Engineer: The site on this EthD family reductase from Chloroflexota mixes greasy leucine, methionine and phenylalanine side chains with glutamines and an arginine. How does a nanobody cover the former without stranding the polar groups?

Target: MYKLIIIIEPQDDWVAFEKGWPDFLAAAEKMPGLRREVTSRVDKLLHGTYHAALMHELFFDDMEAARQAMASDEGQATGQVLQTISGGKLTLLFADHLEDELENIKQFTAAEDDSA

Starting nanobody: EVQLVESGGGLVQPGGSLRLSCAASGVTFNIPIQGWFRQAPGKGREFVATHEREGGKDRTNYADSVKGRFTISRDNAGNSVYLQMNSLRAEDTAVYYCLFRGYSITELFKEYEYWGQGTQVTVSS

Modelled complex:
């Protein structure tokens, strides 16, 4: 699968950003071809210089599906909301998403998996 | 204001070579995709070559009609793209346009395309 990664940088007014976040989610969930979304709230910077507050990932079948979703009326509306709530203090990335289930990795060890 | 200026076009004999250049000015953001298209009289604009600069690897793509004869390159600063055209044929006669494509931070999710004004290539004896 393919994904648009949205990394929210520290905001001058985090309370205002969080009030707008549901509006962003509502807009993003209308994007055509969206398959999955994941939100990660960044707790600590362990090493490095890049400060991220939140990471949100929007999943599509491939790069072309992501590009078409972003170019759609729904995608353009989502980008406008995102600009408004973040003031442009963010990073956008395209990524090829590679995922393997822990159960598949452990298949030769017969290890019991207590979560999925 | 972003402006693209092509140069290096002209009249050349069949079998000859030309090097096209495209220089960008007013660019304030990363431009991962640069390319060349051409338009012959009475035809639509057709793809010639692209250069994609991405995190792990640069990629080049060519139209089948130019593979092995044309080479796309860009400078390290990313403000210029080049097309080396060898073994030119009459059917390569066209106006050649450069393309810069990327995403802006001021209009999120919006893809931008910038096109040059074109440079004429004429392959004739």
């Amino acid at each position: 699968m393919y994904k648009l990664i949205i990394i929210i940088e520290p905001q001058d007014d985090w309370v205002a950003f969080e009030k707008g976040w549901p509006d962003f989610l509502a807009a993003a969930e209308k994007m055509p071809g969206l398959r999955r979304e994941v939100t990660s709230r960044v707790d600590k910077l362990l090493h490095g210089t890049y400060h991220a507050a939140l990471m949100h990932e929007l999943f599509f079948d491939d790069m072309e599906a992501a590009r078409q979703a972003m170019a759609s009326d729904e995608g353009q509306a989502t980008g406008q909301v995102l600009q408004t709530i973040s003031g442009g203090k963010l990073t956008l990335l395209f990524a090829d998403h590679l995922e393997d289930e822990l159960e598949n990795i452990k298949q030769f060890t017969a290890a019991e998996d207590d979560s999925a | 204001e972003v402006q693209l200026v092509e140069s290096g076009g002209g009249l050349v004999q069949p079998g000859g070579s030309l090097r096209l250049s495209c220089a960008a000015s007013g660019v304030t953001f990363n431009i991962p995709i640069q390319g060349w298209f051409r338009q012959a009289p009475g035809k639509g604009r057709e793809f010639v070559a692209t250069h994609e600069r991405e995190g792990g690897k640069d990629r080049t793509n060519y139209a089948d009609s130019v593979k092995g004869r044309f080479t796309i390159s860009r400078d390290n600063a990313g403000n210029s793209v080049y097309l080396q055209m060898n073994s030119l044929r009459a059917e390569d006669t066209a106006v050649y346009y450069c393309l810069f494509r990327g995403y802006s931070i001021t209009e999120l999710f919006k893809e931008y395309e910038y096109w040059g004004q074109g440079t004429q290539v004429t392959v004739s004896s």

Analyst: It starts with CDR3. Numbering sequentially along each chain, binder Phe109 sits among target Leu4, Met31, Met70, Gly75, Thr78, Gly79, Leu82 and Leu92, with a backbone hydrogen bond to Gln76. Binder Tyr103 and Leu108 add packing. Target Arg67 pairs with binder Glu111 but also lies near the like-charged Arg101. All structures and outcomes here are computed, not measured.

Engineer: What does aspartate in place of the binder's Pro32 do to binding strength?

Analyst: Predicted strength increases, and this becomes the reference. Neither residue at this CDR1 position holds a steady target contact. Binder Leu108 newly reaches target Leu92, so the benefit may be indirect.

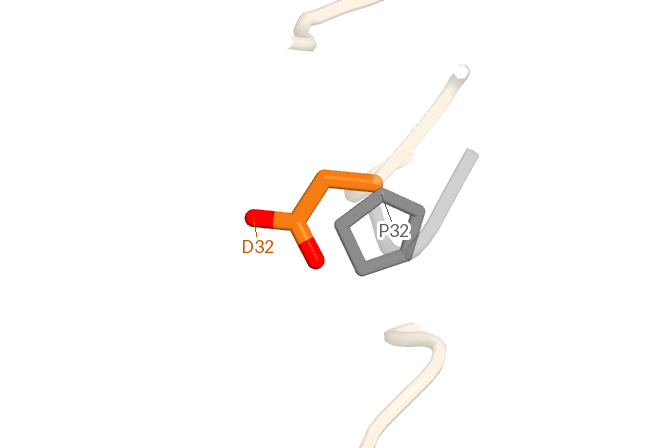
Aspartate in place of Pro32, with old side chains gray, new ones orange and target residues blue, though none is near enough to draw here. Each close-up shows one of several predicted models, with close polar atoms joined by dashes; the discussion ignores those that don't recur across predictions.

Engineer: Gain, loss or no change from leucine in place of Thr106, tyrosine in place of Phe109 and leucine in place of Glu111?

Analyst: A large predicted loss, with no reliable pose. Thr106 only grazes target Gln83 in the reference, but tyrosine brings a hydroxyl to a mostly nonpolar pocket, and leucine cannot pair with target Arg67. Any of the three could be responsible.

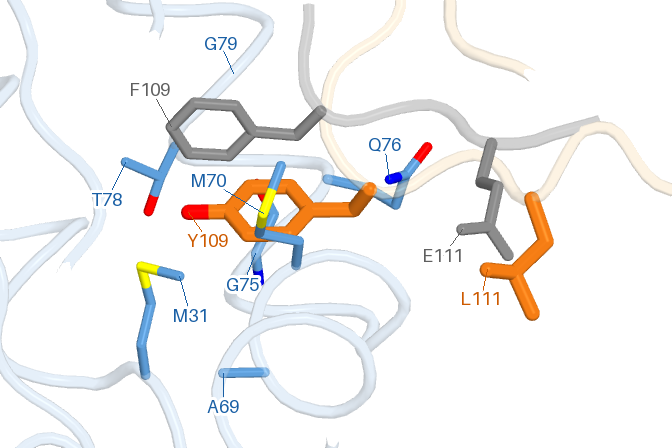
Tyrosine at 109 and leucine at 111, with target Met70, Gly75 and Gln76.

Engineer: Is asparagine in place of Thr106, with isoleucine in place of Leu108 and leucine in place of Phe109, an improvement or a regression?

Analyst: A severe predicted regression, without a dependable pose. Positions 108 and 109 stay hydrophobic, so shape may matter, though the asparagine could also be at fault.

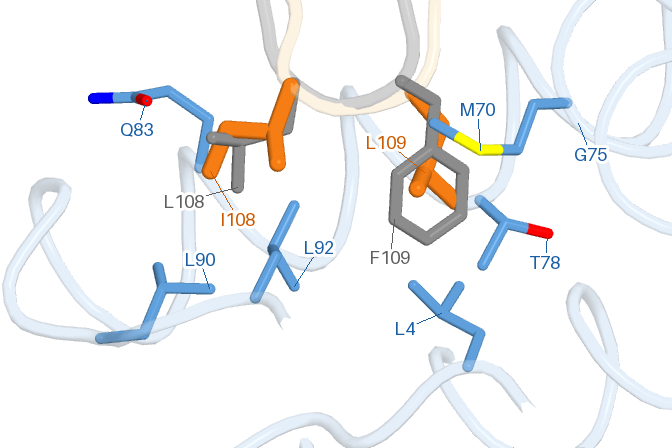
Leucine at 109 and isoleucine at 108, with target Met70, Leu90 and Leu92.

Engineer: What is the impact of histidine in place of Arg101, isoleucine in place of Tyr103 and alanine in place of Leu108?

Analyst: Predicted binding drops sharply, and no convincing pose emerges. Tyr103 covers target Met70 and Phe94, while Leu108 covers Gly79, Leu82, Gln83, Leu90 and Leu92. Shrinking both plausibly outweighs any relief from charge repulsion.

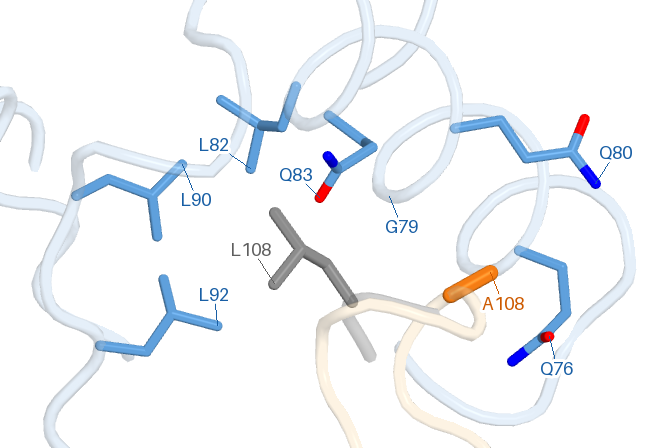
Alanine at 108, with target Leu82, Gln83 and Leu90.

Engineer: Gain or loss from threonine in place of Glu107?

Analyst: A large predicted loss, leaving the pose uncertain. Glu107 has no steady target contact, so contacts don't explain it. It may support the shape of CDR3.

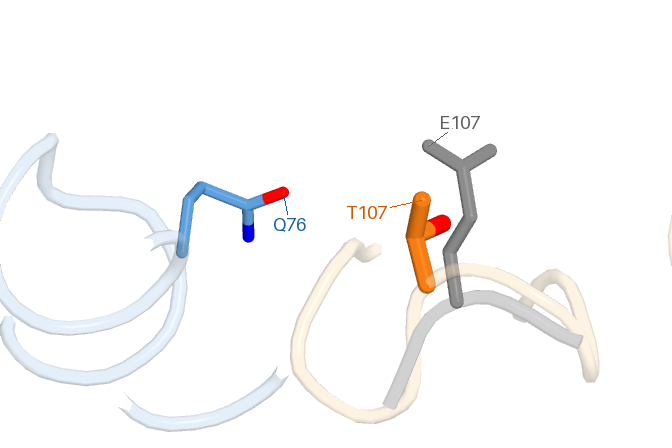
Threonine at 107, with target Gln76.

Engineer: Does tryptophan in place of Tyr103 improve on the reference?

Analyst: It is predicted to perform on par, so the reference stands. The larger ring keeps target Met70 and Phe94 and adds Arg67, which also forms a salt bridge with binder Asp32. These extra contacts bring no clear advantage.

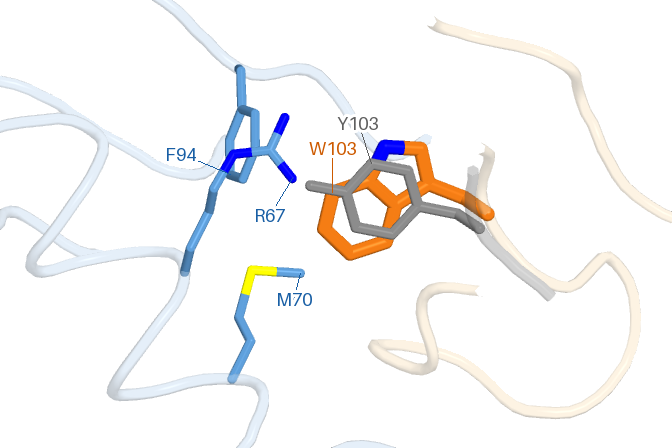
Tryptophan at 103, with target Arg67, Met70 and Phe94.

Engineer: How do aspartate in place of Thr106, tryptophan in place of Phe109 and valine in place of Glu111 affect binding?

Analyst: Predicted strength falls steeply, with no trustworthy pose. Tryptophan may overfill the pocket, and valine cannot form the salt bridge to target Arg67, but the effects are inseparable.

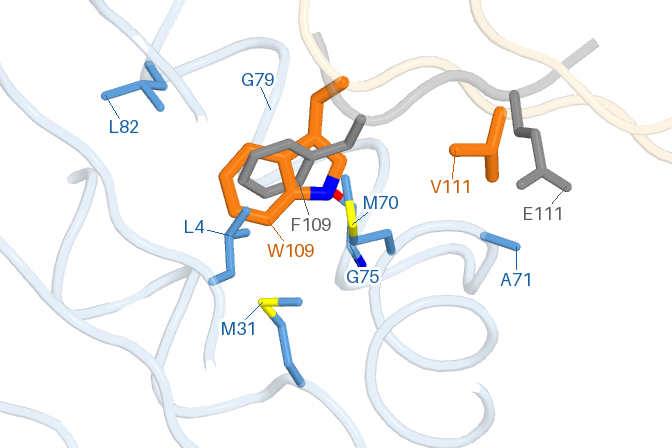
Tryptophan at 109 and valine at 111, with target Leu4, Met31 and Met70.

Engineer: Gain or loss from leucine in place of Arg101, aspartate in place of Thr106 and isoleucine in place of Leu108?

Analyst: A predicted loss, though a pose survives. Leucine removes the like charge beside target Arg67 but hardly contacts it, aspartate still skims Gln83, and isoleucine loses Leu92. Removing the repulsion is not enough in this combination.

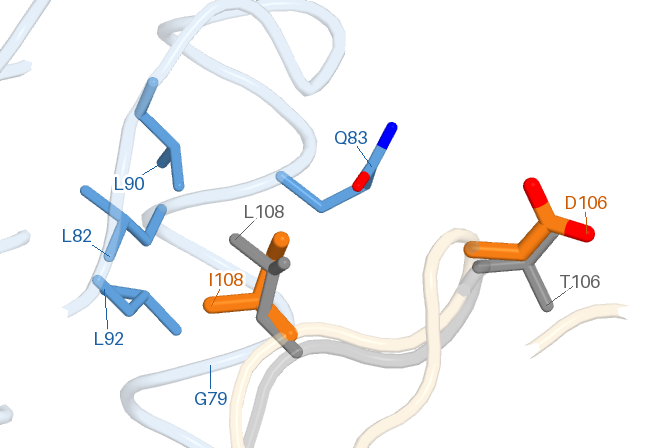
Isoleucine at 108 and aspartate at 106, with target Gln83, Leu90 and Leu92.

Engineer: Improvement or regression with tryptophan in place of Tyr103, proline in place of Leu108 and valine in place of Tyr112?

Analyst: A predicted improvement, and all three carry forward. Tryptophan again adds target Arg67. Proline keeps Gly79, Gln83 and Leu90 but gives up Leu82 and Leu92, and position 112 has no steady contact either way. Tryptophan alone is neutral, so the others probably contribute, perhaps through proline stiffening the loop.

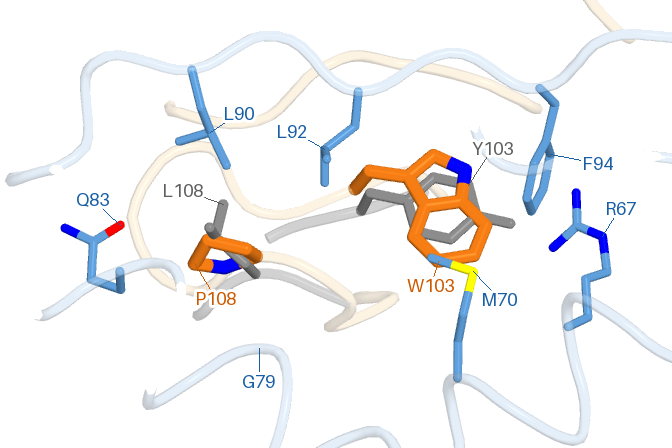
Proline at 108 and tryptophan at 103, with target Arg67, Met70, Gln83 and Leu90.

Engineer: What follows from valine in place of Gln34, isoleucine in place of Glu54 and leucine in place of Ile105?

Analyst: Predicted binding strengthens, making this the reference. Ile54 in CDR2 brushes target Met63, a reasonable nonpolar match that glutamate lacks. Positions 34 and 105 make no steady contact before or after, so contacts explain little and no single substitution earns the credit.

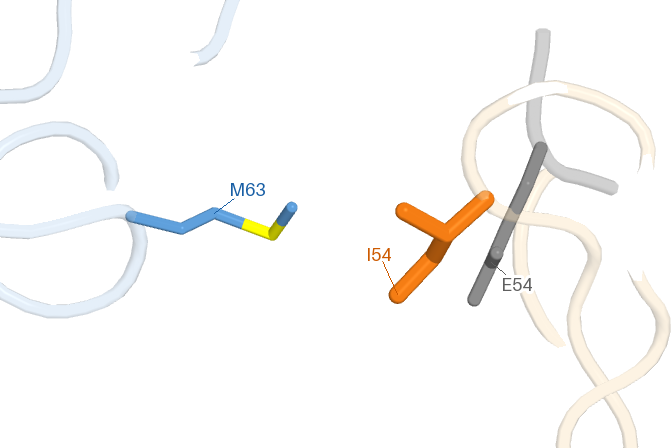
Isoleucine at 54, with target Met63.

Engineer: Gain or loss from glutamate in place of Asp32, leucine in place of Thr106 and tyrosine in place of Lys110?

Analyst: A large predicted loss, with no credible pose. In the current reference, Asp32 forms a salt bridge with target Arg67, and Lys110 grazes Gln76. Glutamate keeps the charge but lengthens the reach, which might disturb the pairing, as might added bulk in CDR3.

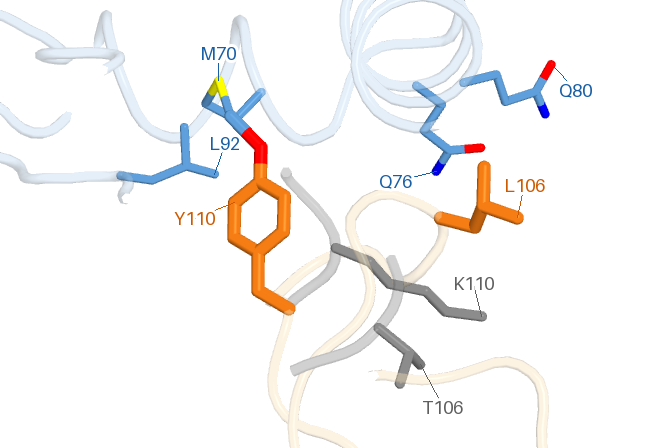
Tyrosine at 110 and leucine at 106, with target Gln76 and Gln80.

Engineer: How does a candidate with glutamate in place of Thr106, alanine in place of Pro108 and valine in place of Phe109 compare?

Analyst: It is a marked predicted regression, and the pose is unresolved. Valine probably underfills the pocket, where Phe109 now also reaches target Ile6. Alanine lacks the proline ring that rests on target Gln83 and Leu90.

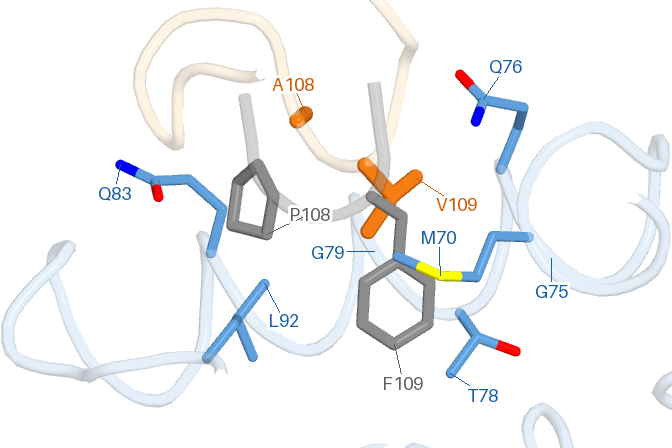
Valine at 109 and alanine at 108, with target Met70, Gln83 and Leu92.

Engineer: What is the impact of alanine in place of Thr106 alone?

Analyst: Predicted strength decreases greatly. The light touch on target Gln83 disappears and the pose shifts. So small a contact hardly explains that, suggesting threonine helps organize the loop.

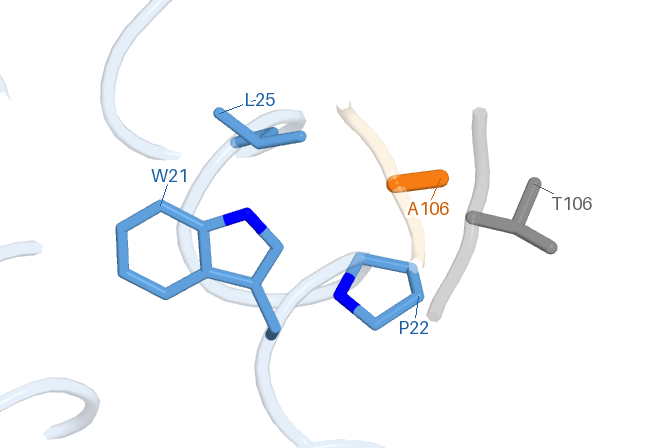
Alanine at 106, with target Trp21, Pro22 and Leu25.

Engineer: Gain or loss from lysine in place of Asp32, tyrosine in place of Phe109 and aspartate in place of Glu111?

Analyst: A heavy predicted loss, with no settled pose. Both acidic partners of target Arg67 change, one reversing charge and one shortening, while the pocket ring gains a hydroxyl. Each is a plausible cause.

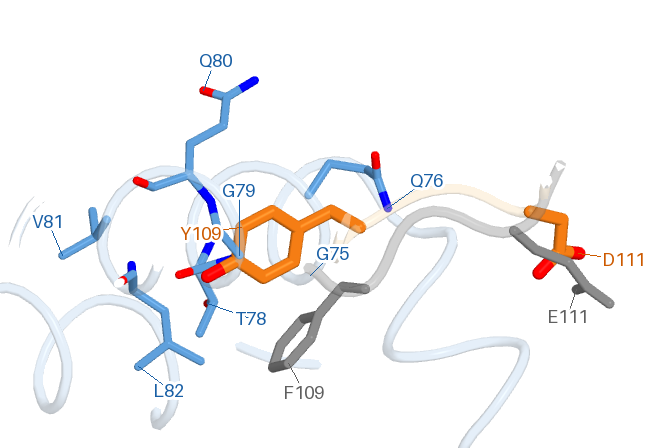
Tyrosine at 109 and aspartate at 111, with target Gln76, Thr78 and Leu82.

Engineer: Improvement or regression with isoleucine in place of Pro108, proline in place of Phe109 and phenylalanine in place of Glu111?

Analyst: A large predicted regression, again without a reliable pose. Proline at 109 removes the aromatic ring and restricts a backbone that hydrogen-bonds to target Gln76. Position 111 also loses its charge.

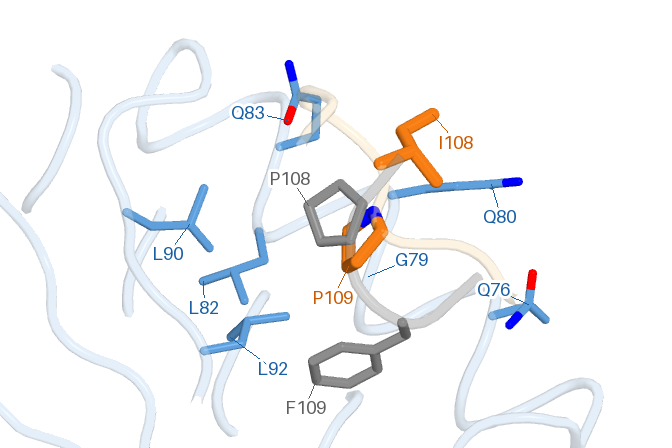
Proline at 109 and isoleucine at 108, with target Gln76, Leu82 and Leu90.

Engineer: What does serine in place of Phe109 do?

Analyst: Predicted binding weakens drastically, and no pose is convincing. This isolates position 109: a small polar side chain presumably cannot replace the ring's packing against the target's leucines and methionines.

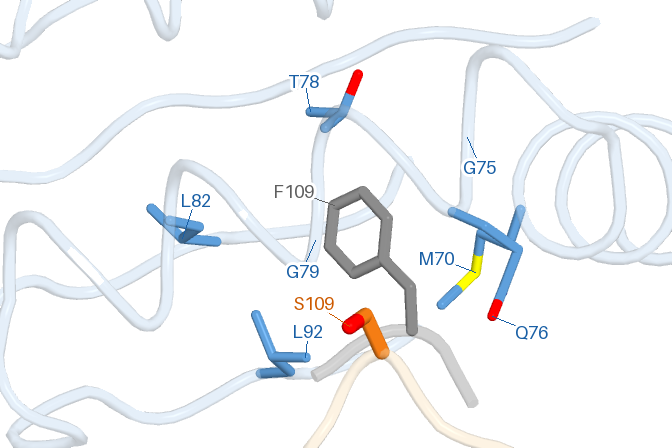
Serine at 109, with target Met70, Leu82 and Leu92.

Engineer: Gain or loss from tyrosine in place of Asp32?

Analyst: A large predicted loss. Tyrosine lies against target Arg67 and hydrogen-bonds to it, but the salt bridge is gone. In this reference, charge and compactness seem to matter more than added contact.

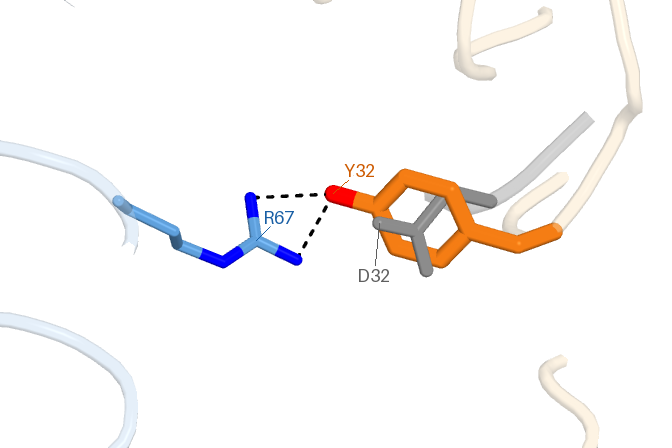
Tyrosine at 32, with target Arg67.

Engineer: Which design comes out best?

Analyst: The one carrying Asp32, Val34, Ile54, Trp103, Leu105, Pro108 and Val112. It is predicted to bind far better than the start, with moderate confidence in its interface.

Final nanobody: EVQLVESGGGLVQPGGSLRLSCAASGVTFNIDIVGWFRQAPGKGREFVATHERIGGKDRTNYADSVKGRFTISRDNAGNSVYLQMNSLRAEDTAVYYCLFRGWSLTEPFKEVEYWGQGTQVTVSS

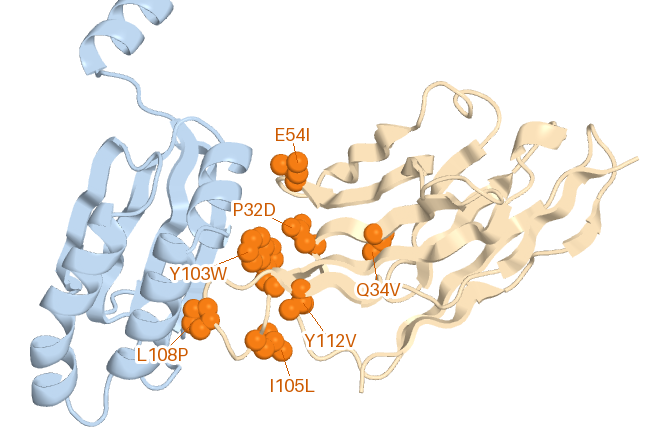
The whole final complex, target pale blue and binder pale orange, with side chains that differ from the start as orange spheres.

Engineer: What does this target want from a binder?

Analyst: The predictions favor phenylalanine at binder position 109, filling the hydrophobic pocket while its backbone bonds to target Gln76. They favor an aromatic ring at 103 over target Met70 and Phe94, and, in the combination tried, proline at 108 against Gln83 and Leu90. Target Arg67 suits acidic partners, Asp32 and Glu111, although Glu111 is never changed alone and the nearby Arg101 remains.

They argue against a small polar residue at 109, tyrosine at 32, and casual changes to binder Thr106 or Glu107, which appear to matter despite scarcely meeting the target.